A tryptophan lay on one strand of the binding site, offering its broad indole ring for nonpolar contact and its ring nitrogen for hydrogen bonding. It belonged to a DUF1566 domain-containing protein from Neptunicella marina, the target for a minibinder of 85 residues. All structures and effects described here were predicted, and none came from a binding measurement.

Target sequence: MKILKIILGTLVLVSAWATADCQNNIPASINEDQYTQITGGMLRDNTNRLLWMRCAIGQTWNQTSGRCTGDAKPMNWQQALQLAHGYVFNQQTGWRLPNMKELNTIVERQCVRPAINEGLFPDTPADDFWTSTPSMTDPTKSWVVAFFNGSNATKTQTLFPYVRLVKTAD

Starting binder sequence: MAEEILEKLKELLEKAKNGEISFKEFKKEMKKMKPKVEKEPFPKEVREILLYAIDFADEIEDMEFTYSQLEHYFGLAKFLLEENR

This is the structural model for those sequences.
């Protein structure tokens, strides 16, 4: 009874919105003019001809608030590839796991925790996201983008990074 | 010294970008630096970024993409080293 009351009564759940730490003396690497916001939580990259989901898989786009609500769903690499196969979002098909080059295009080098433009990709976990690019030297690993700091790493394919889907834009 | 290792890595990148060494030679020189990065008492986050940079250079075949990403990694490493002084 005392332990339960202490946990319930003194547990302050800090709802910490991930707020990037951005260095004004570093030039921003994301050009916002390159992107067109599409109703339903999509973002068109006009330069690279890509269409991005603005929310990570597991989150839900709220058009009124312009936010991604709920928790992102971590999954292993095989689960991420299988999820993307045949995925339908906003009545569109052709969604897929981004390759390493594609996912790196949305890294904001000016920022960390997360290393992303939060105006374009709100509520992004400051954590690893899968790419479709396998490691060429270790068949049990695949590349991620670490949105904690904007770097790249290989991770064992059975670990549970997050997922953001992309498709080739028409 | 940590700063010396980082400055050597940045020098290798600049030589590669300037064409003083080939992309193939750049990969080899980066790989030679791996034991030095592993042994130096860097802050943990800095060591991880530098090891990621070396592994990236070893695995990724796209030259311009590699140079762009490594420039970012070394800038981040420098920032974090200064933050930990």
């Amino acid at each position: 009874m005392k332990i339960l009351k202490i946990i319930l009564g003194t547990l302050v759940l800090v709802s910490a919105w991930a707020t990037a730490d951005c260095q004004n003396n570093i030039p921003a690497s994301i050009n916002e003019d390159q992107y067109t916001q599409i109703t339903g939580g999509m973002l068109r990259d006009n330069t690279n001809r890509l269409l991005w989901m603005r929310c990570a898989i597991g989150q839900t786009w709220n058009q009124t608030s312009g936010r991604c609500t709920g928790d992102a769903k971590p999954m292993n690499w095989q689960q991420a590839l299988q999820l993307a196969h045949g995925y339908v979002f906003n009545q569109q098909t052709g969604w897929r796991l981004p390759n390493m080059k594609e996912l790196n295009t949305i890294v904001e080098r000016q920022c960390v925790r997360p290393a992303i433009n939060e105006g374009l990709f709100p509520d992004t976990p400051a954590d690893d996201f899968w790419t479709s690019t396998p490691s060429m030297t270790d068949p049990t690993k695949s590349w991620v983008v670490a949105f904690f700091n904007g770097s790249n790493a290989t991770k064992t394919q059975t670990l549970f990074p997050y997922v953001r889907l992309v498709k080739t834009a028409d | 010294m940590a700063e010396e290792i980082l400055e050597k890595l940045k020098e290798l990148l600049e030589k590669a970008k300037n064409g003083e060494i080939s992309f193939k030679e750049f990969k080899k020189e980066m790989k030679k630096m791996k034991p030095k990065v592993e042994k130096e008492p860097f802050p943990k986050e800095v060591r991880e970024i530098l090891l990621y940079a070396i592994d990236f250079a070893d695995e990724i075949e796209d030259m311009e993409f590699t140079y762009s990403q490594l420039e970012h990694y070394f800038g981040l490493a420098k920032f974090l080293l200064e933050e930990n002084r």

The binder met the target mainly through its third and fourth helices and the loop between them. The third helix lay against that tryptophan, Trp143, and the nearby target loop from Ser135 to Thr137. The fourth ran from the target helix bearing Met100, Lys101 and Asn104, past Arg109, and along the stretch from Asn149 to Asn152. Each trial was built on the best design so far, the current lead, and compared with it.

The first trial put leucine in place of the binder's Phe65, which rested against target Met100, Lys101 and Asn104. Predicted binding was greatly reduced, and the variant could not be placed reliably on the target. Leucine is hydrophobic too, but it may have lacked the breadth to cover the methionine and the nonpolar stem of the lysine.

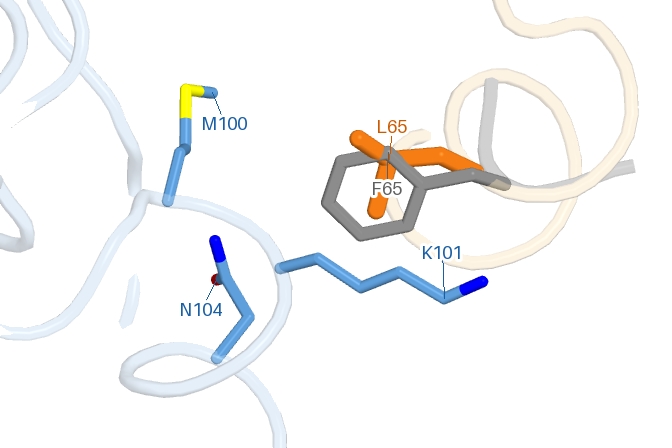
Leucine in place of Phe65 near Met100, Lys101 and Asn104, with the old side chain gray, the new one orange and target residues blue, as in all the close-ups. These views use one predicted model apiece and draw its polar contacts as dashes; the text follows the consensus of the predictions, so the two can differ.

The next trial combined leucine in place of Asp58 with arginine in place of Gln69. Asp58 only grazed target Thr137, whereas Gln69 hydrogen-bonded to Asn104, Arg109 and Asn152. The pair was computed to be strongly unfavorable, leaving no dependable model of the complex. Arginine cannot accept hydrogen bonds as an amide does and could have repelled Arg109, although neither edit was tested separately.

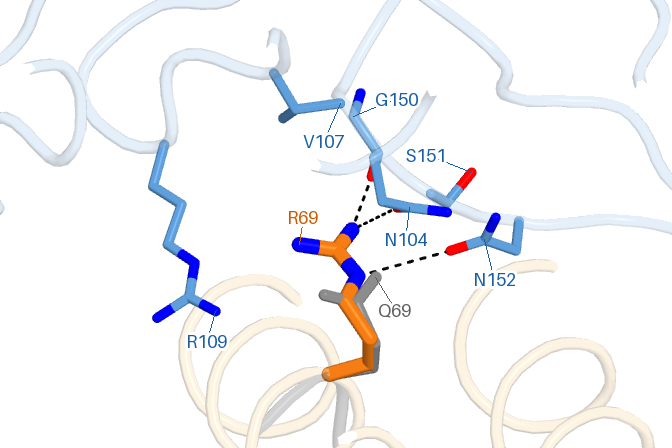
Arginine in place of Gln69, shown with target Asn104, Arg109 and Asn152.

Methionine was then tried in place of Ile60, a binder loop residue lying against the target's Trp143. This variant was a poorer predicted binder, with an uncertain position on the target. A compact, branched side chain may have steadied the loop beside the indole better than a flexible one.

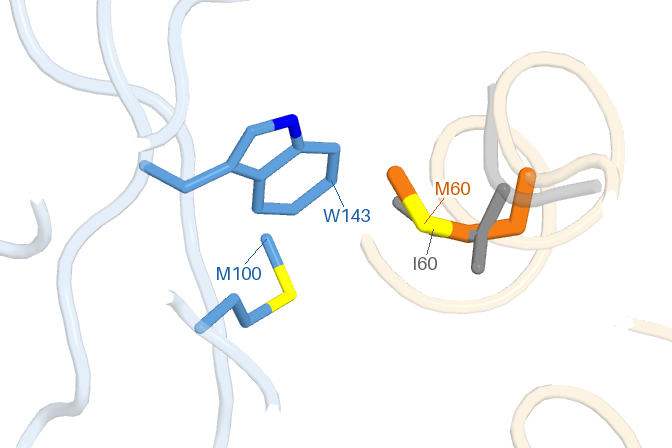
Methionine in place of Ile60, beside target Met100 and Trp143.

Glutamine in place of Glu45 altered a third-helix residue that just brushed target Arg113, Phe148 and Asn149. The edit was expected to hurt badly, and no credible binding arrangement emerged. Such light contacts did not explain the result. Since the edit kept the shape but removed the charge, a lost attraction to Arg113 was one possibility.

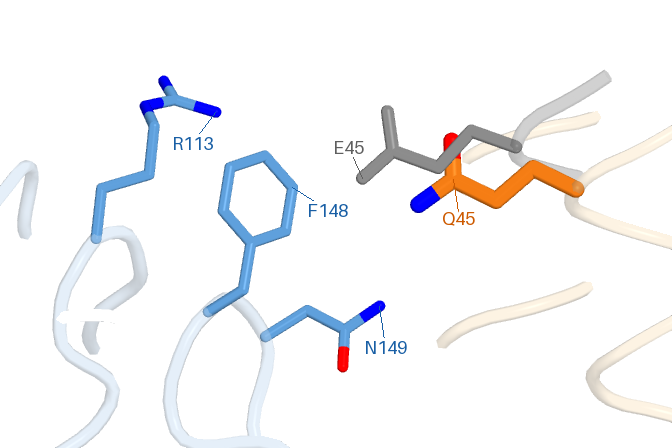
Glutamine in place of Glu45, near target Arg113, Phe148 and Asn149.

On the fourth helix, glutamate was put in place of His72, whose ring lay against target Arg109 and Gly150. Predicted binding fell sharply, and the model could not settle on a complex. An acid might seem a natural partner for arginine, but a flat ring probably fitted better against that side chain and the exposed backbone at the glycine.

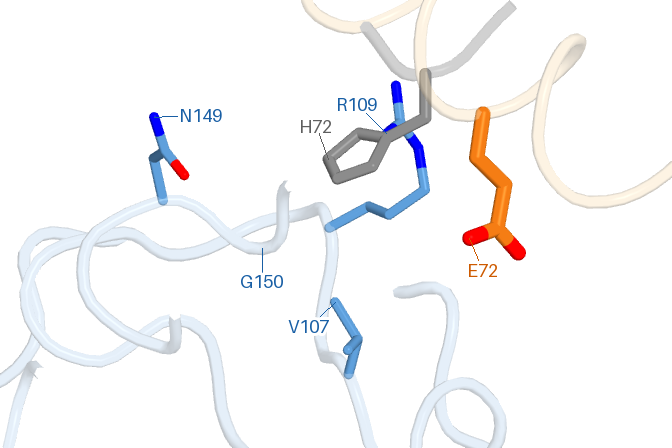
Glutamate in place of His72, with target Arg109 and Gly150 among its neighbors.

Another trial placed glutamate farther along the helix, in place of Leu80, which had only marginal contact with target Arg113. This was predicted to be harmful, and the binder's placement became doubtful. Any attraction to the arginine apparently failed to make up for losing a nonpolar side chain.

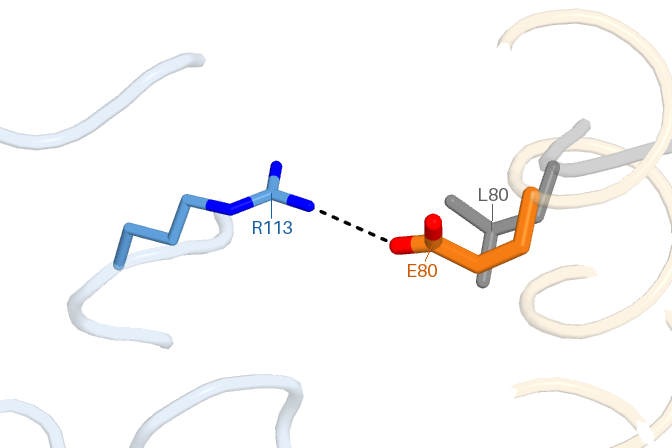
Glutamate in place of Leu80, near target Arg113.

Serine in place of Ile60 was paired with phenylalanine in place of Leu76. The isoleucine had leaned on target Trp143 and the leucine on Asn149. The result was a much poorer predicted binder, for which no trustworthy complex was obtained. Serine may have left the indole less covered, or phenylalanine may have crowded the asparagine; the trial could not tell these apart.

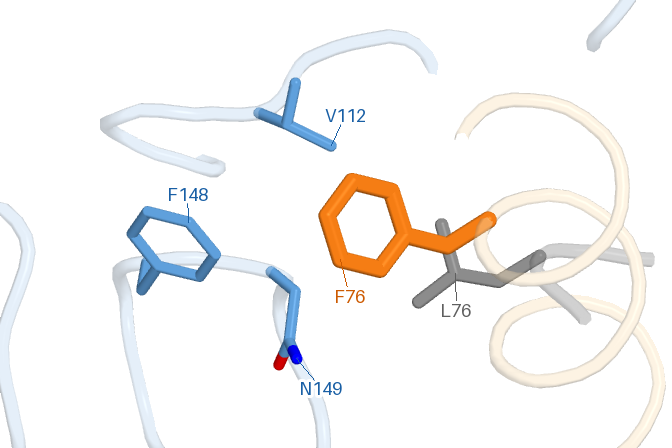
Phenylalanine in place of Leu76, shown with target Val112, Phe148 and Asn149.

Valine in place of Phe65 returned to the contact with target Met100, Lys101 and Asn104. It was computed to be highly unfavorable and gave no well-defined complex. Together with the leucine result, this suggested that the patch needed the size or flatness of the ring as well as its nonpolar character.

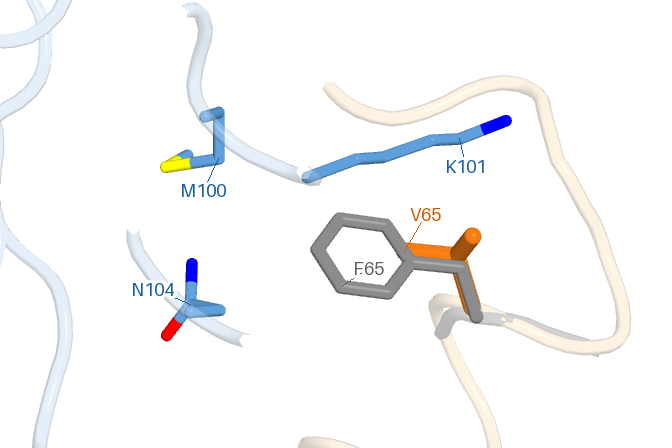
Valine in place of Phe65, with the variant laid onto the earlier design's pose beside target Met100, Lys101 and Asn104.

Tyrosine was tried in place of Glu45, at the fringe of target Arg113, Phe148 and Asn149. Predicted binding was severely reduced, and the binder's position was unresolved. A large aromatic residue and a close amide mimic had now fared alike. Both removed the carboxylate, which pointed to a role for the charge, though the sparse contacts could not confirm it.

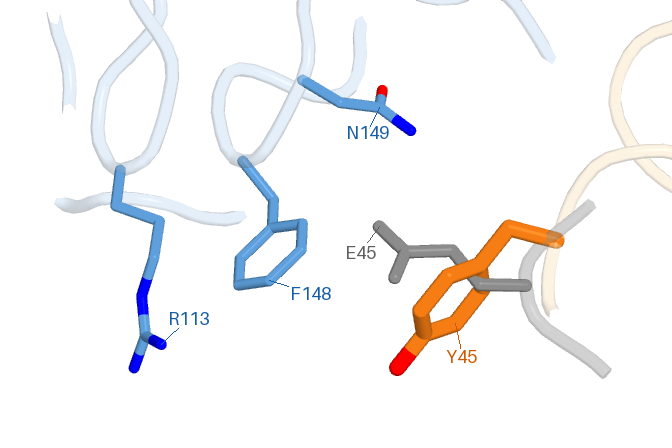
Tyrosine in place of Glu45, near target Arg113, Phe148 and Asn149.

A double edit put leucine in place of Phe65 and asparagine in place of Gln69. The old ring covered target Met100, Lys101 and Asn104, and the old amide bonded to Asn104, Arg109 and Asn152. The combination was expected to hurt greatly and produced no reliable structure of the complex. The shorter amide might have fallen short of its partners, but the leucine alone had already caused a large predicted loss.

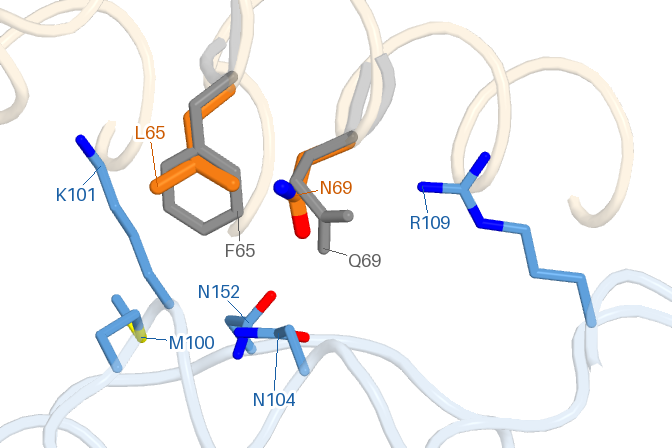
Leucine in place of Phe65 and asparagine in place of Gln69, laid onto the earlier design's pose with target Met100, Lys101, Asn104, Arg109 and Asn152.

Asparagine was next put in place of Glu59, which hydrogen-bonded to target Ser135, Thr137, Trp143 and the backbone of Met136. The edit was predicted to be harmful, and the mode of binding became unclear. Shorter and uncharged, asparagine probably could not engage these donors as the carboxylate had.

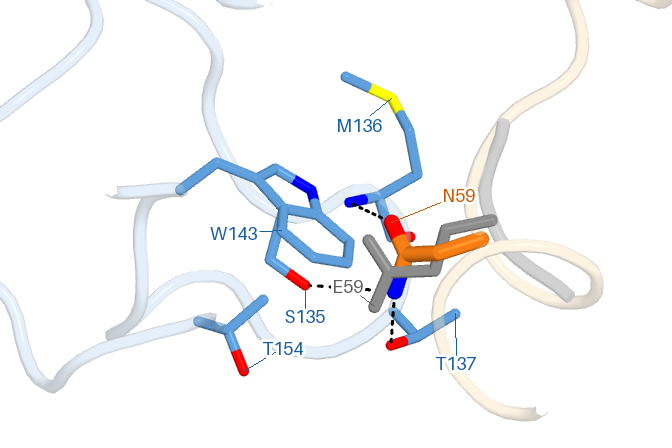
Asparagine in place of Glu59, facing target Ser135, Met136, Thr137 and Trp143.

Phenylalanine in place of Leu80 changed the residue that skimmed target Arg113. Predicted binding was greatly improved, and this design became the current lead. The new ring lay against target Phe148 and Asn149, surface that the leucine had not engaged. Considered alongside the glutamate result, this suggested that the position was best used to extend nonpolar contact.

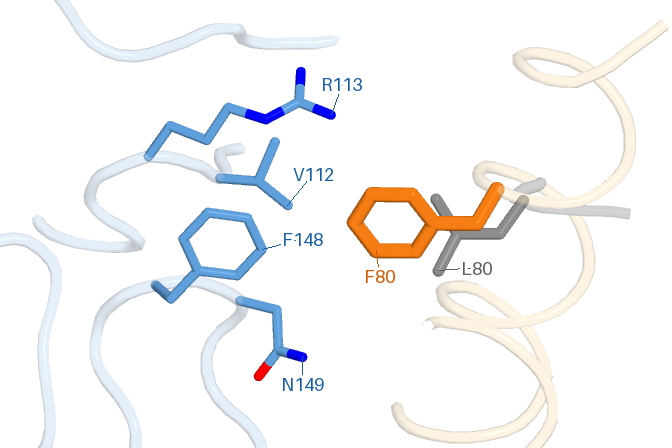
Phenylalanine in place of Leu80, with target Arg113, Phe148 and Asn149.

With Phe80 retained, tyrosine was tried in place of Phe79, which touched target Gln23 and Val112. The variant was a poorer predicted binder and was set aside. Its hydroxyl formed a hydrogen bond to target Asp21 and its ring stayed on Gln23, but the Val112 contact disappeared. In this setting, an exposed polar bond may have been worth less than the nonpolar contact lost.

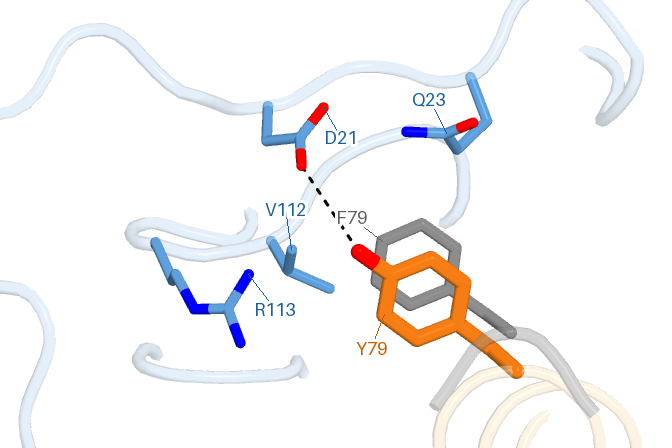
Tyrosine in place of Phe79, near target Asp21, Gln23 and Val112.

Aspartate in place of Ile49 changed a third-helix residue that scarcely reached target Asn149. This was computed to be very unfavorable. Yet the aspartate hydrogen-bonded to Asn149 and Ser151, and binder Tyr52 gained contact and a backbone hydrogen bond with target Thr154, while His72 lost touch with Gly150. The new bonds may not have repaid the cost of drawing a charge out of water, or the isoleucine may have supported the binder's own fold.

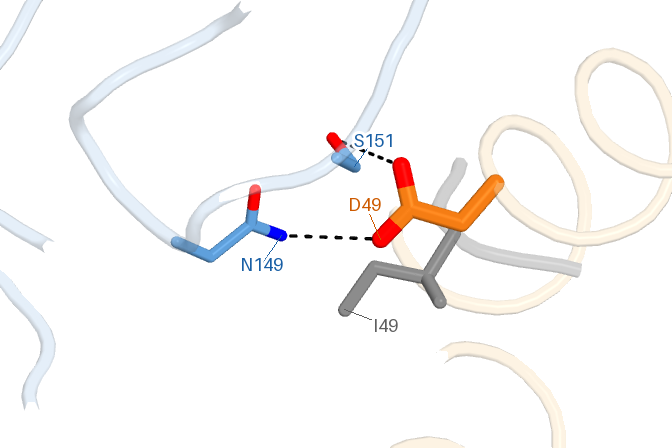
Aspartate in place of Ile49, beside target Asn149 and Ser151.

Tyrosine was then put in place of His72, the ring over target Arg109 and Gly150. The edit was predicted to be helpful and joined Phe80 in the current lead. Tyrosine kept those contacts, extended to Val107 and hydrogen-bonded to the backbone of Asn149. Elsewhere, binder Tyr52 bonded to the backbone of target Thr154 and Gln69 settled against Asn104, while Tyr73 lost its bond to the Asn152 backbone. The longer ring probably filled the site better while placing its hydroxyl beside a partner.

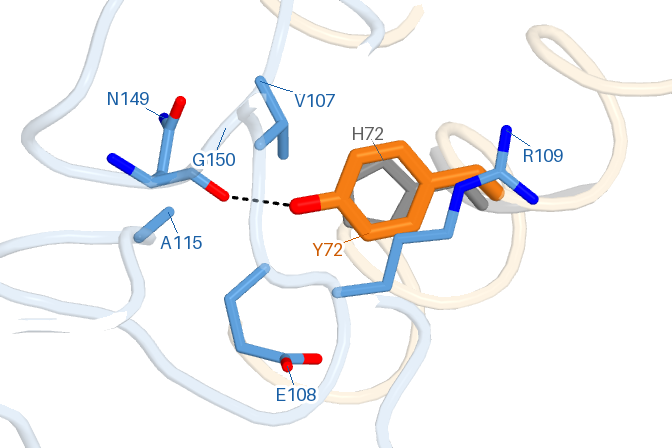
Tyrosine in place of His72, among target Val107, Arg109, Asn149 and Gly150.

Phenylalanine in place of Ile49 was combined with methionine in place of Glu59. Ile49 sat at the margin of target Asn149 and Ser151, and Glu59 bonded to Trp143 and the loop from Ser135 to Thr137. Predicted binding was much reduced, with no convincing placement of the binder. Methionine could not have reproduced the carboxylate's hydrogen bonds, in keeping with the asparagine result, but the bulkier residue at position 49 may also have contributed.

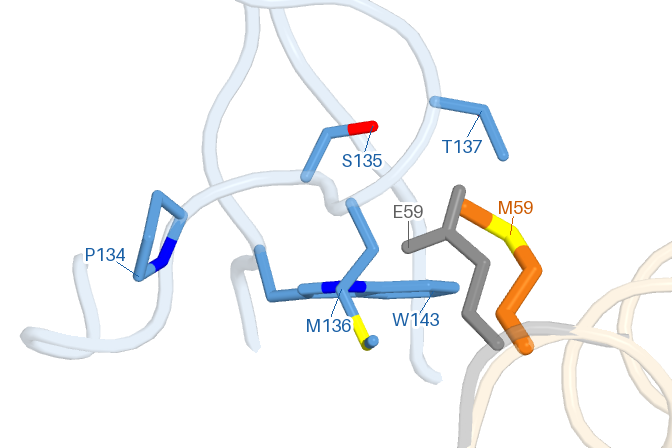
Methionine in place of Glu59, shown with target Ser135, Met136, Thr137 and Trp143.

Adjacent residues were edited together, with tryptophan in place of Tyr72 and asparagine in place of Tyr73. Tyr72 covered target Val107, Arg109 and Gly150 and bonded to the Asn149 backbone; Tyr73 lay along Ser151 and Asn152, bonding to the latter. The pair was expected to hurt and was not kept. Tryptophan covered similar ground but bonded to the Arg109 backbone instead, and asparagine hardly reached Ser151. Binder Gln69 also lost its bond to Arg109, and Leu76 its contact with Ser151. Either the larger ring or the shortened neighbor could have been responsible.

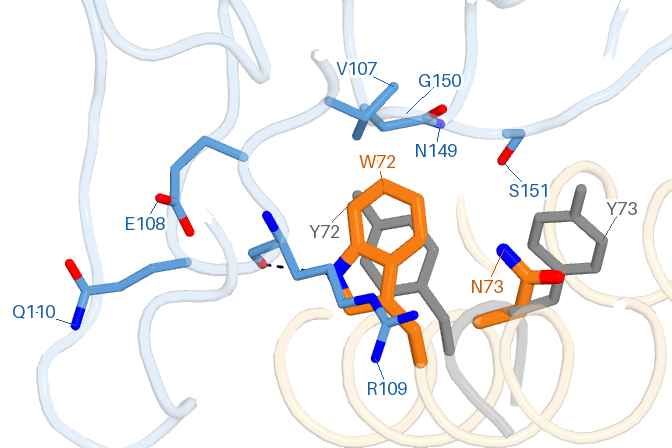
Tryptophan in place of Tyr72 and asparagine in place of Tyr73, near target Val107, Arg109, Asn149, Gly150 and Ser151.

Glutamine in place of Tyr73 was paired with tyrosine in place of Phe79. In the current lead, Tyr73 engaged target Ser151 and Asn152, and Phe79 touched Gln23. This variant was a better predicted binder, and both edits were kept. Gln73 lay against Ser151 and hydrogen-bonded to the Asn152 backbone, while Tyr79 remained on Gln23. Binder Ser68 lost a backbone bond with Arg109, and Gln69 let go of Asn104. Glutamine may have had the reach that asparagine lacked, and Tyr79 now had no Val112 contact to forfeit. Still, neither edit was tested alone on this lead, so the gain belonged to the pair.

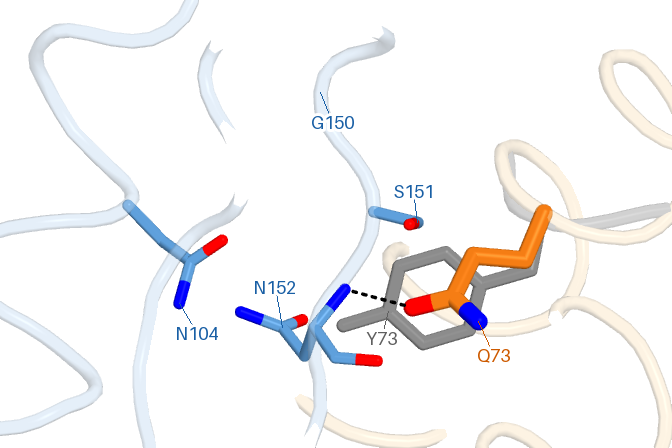
Glutamine in place of Tyr73, beside target Ser151 and Asn152.

That design was the best overall. Carrying Tyr72, Gln73, Tyr79 and Phe80, all on the fourth helix, it was a far better predicted binder than the starting design, and its interface was modelled with confidence.

Final binder sequence: MAEEILEKLKELLEKAKNGEISFKEFKKEMKKMKPKVEKEPFPKEVREILLYAIDFADEIEDMEFTYSQLEYQFGLAKYFLEENR

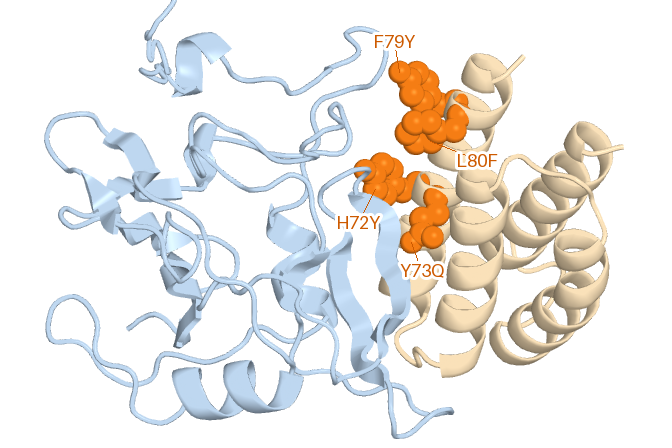
The whole final complex, with the target pale blue, the binder pale orange and the side chains that differ from the start as orange spheres.

The predictions favored aromatic rings at several binder positions: phenylalanine at 65 over target Met100, Lys101 and Asn104, tyrosine at 72 across Val107, Arg109 and Gly150, and phenylalanine at 80 beside Asn149 and Phe148. Binder Tyr52 and Phe56 also covered the target's strands, though neither was varied. Among the polar residues, the predictions favored glutamate at 59, facing Trp143 and the Ser135 loop, and glutamate at 45, which bonded to Asn149 in the final model. Glutamines at 69 and 73 supplied long amides near Arg109 and Asn152, and tyrosine at 79 lay on Gln23, but the support for these choices came only from combined edits. The untested salt bridge from binder Asp62 to target Lys101 persisted, and isoleucine remained the preferred residue at 49 and 60.

The predictions argued against smaller aliphatic side chains at 65, removal of the carboxylates at 45 or 59, and new acids at 49, 72 or 80, even with a target arginine or hydrogen-bond donor nearby. Added hydrogen bonds were not enough on their own, and the single edits computed to help were rings that covered more of the target while keeping the main existing contacts.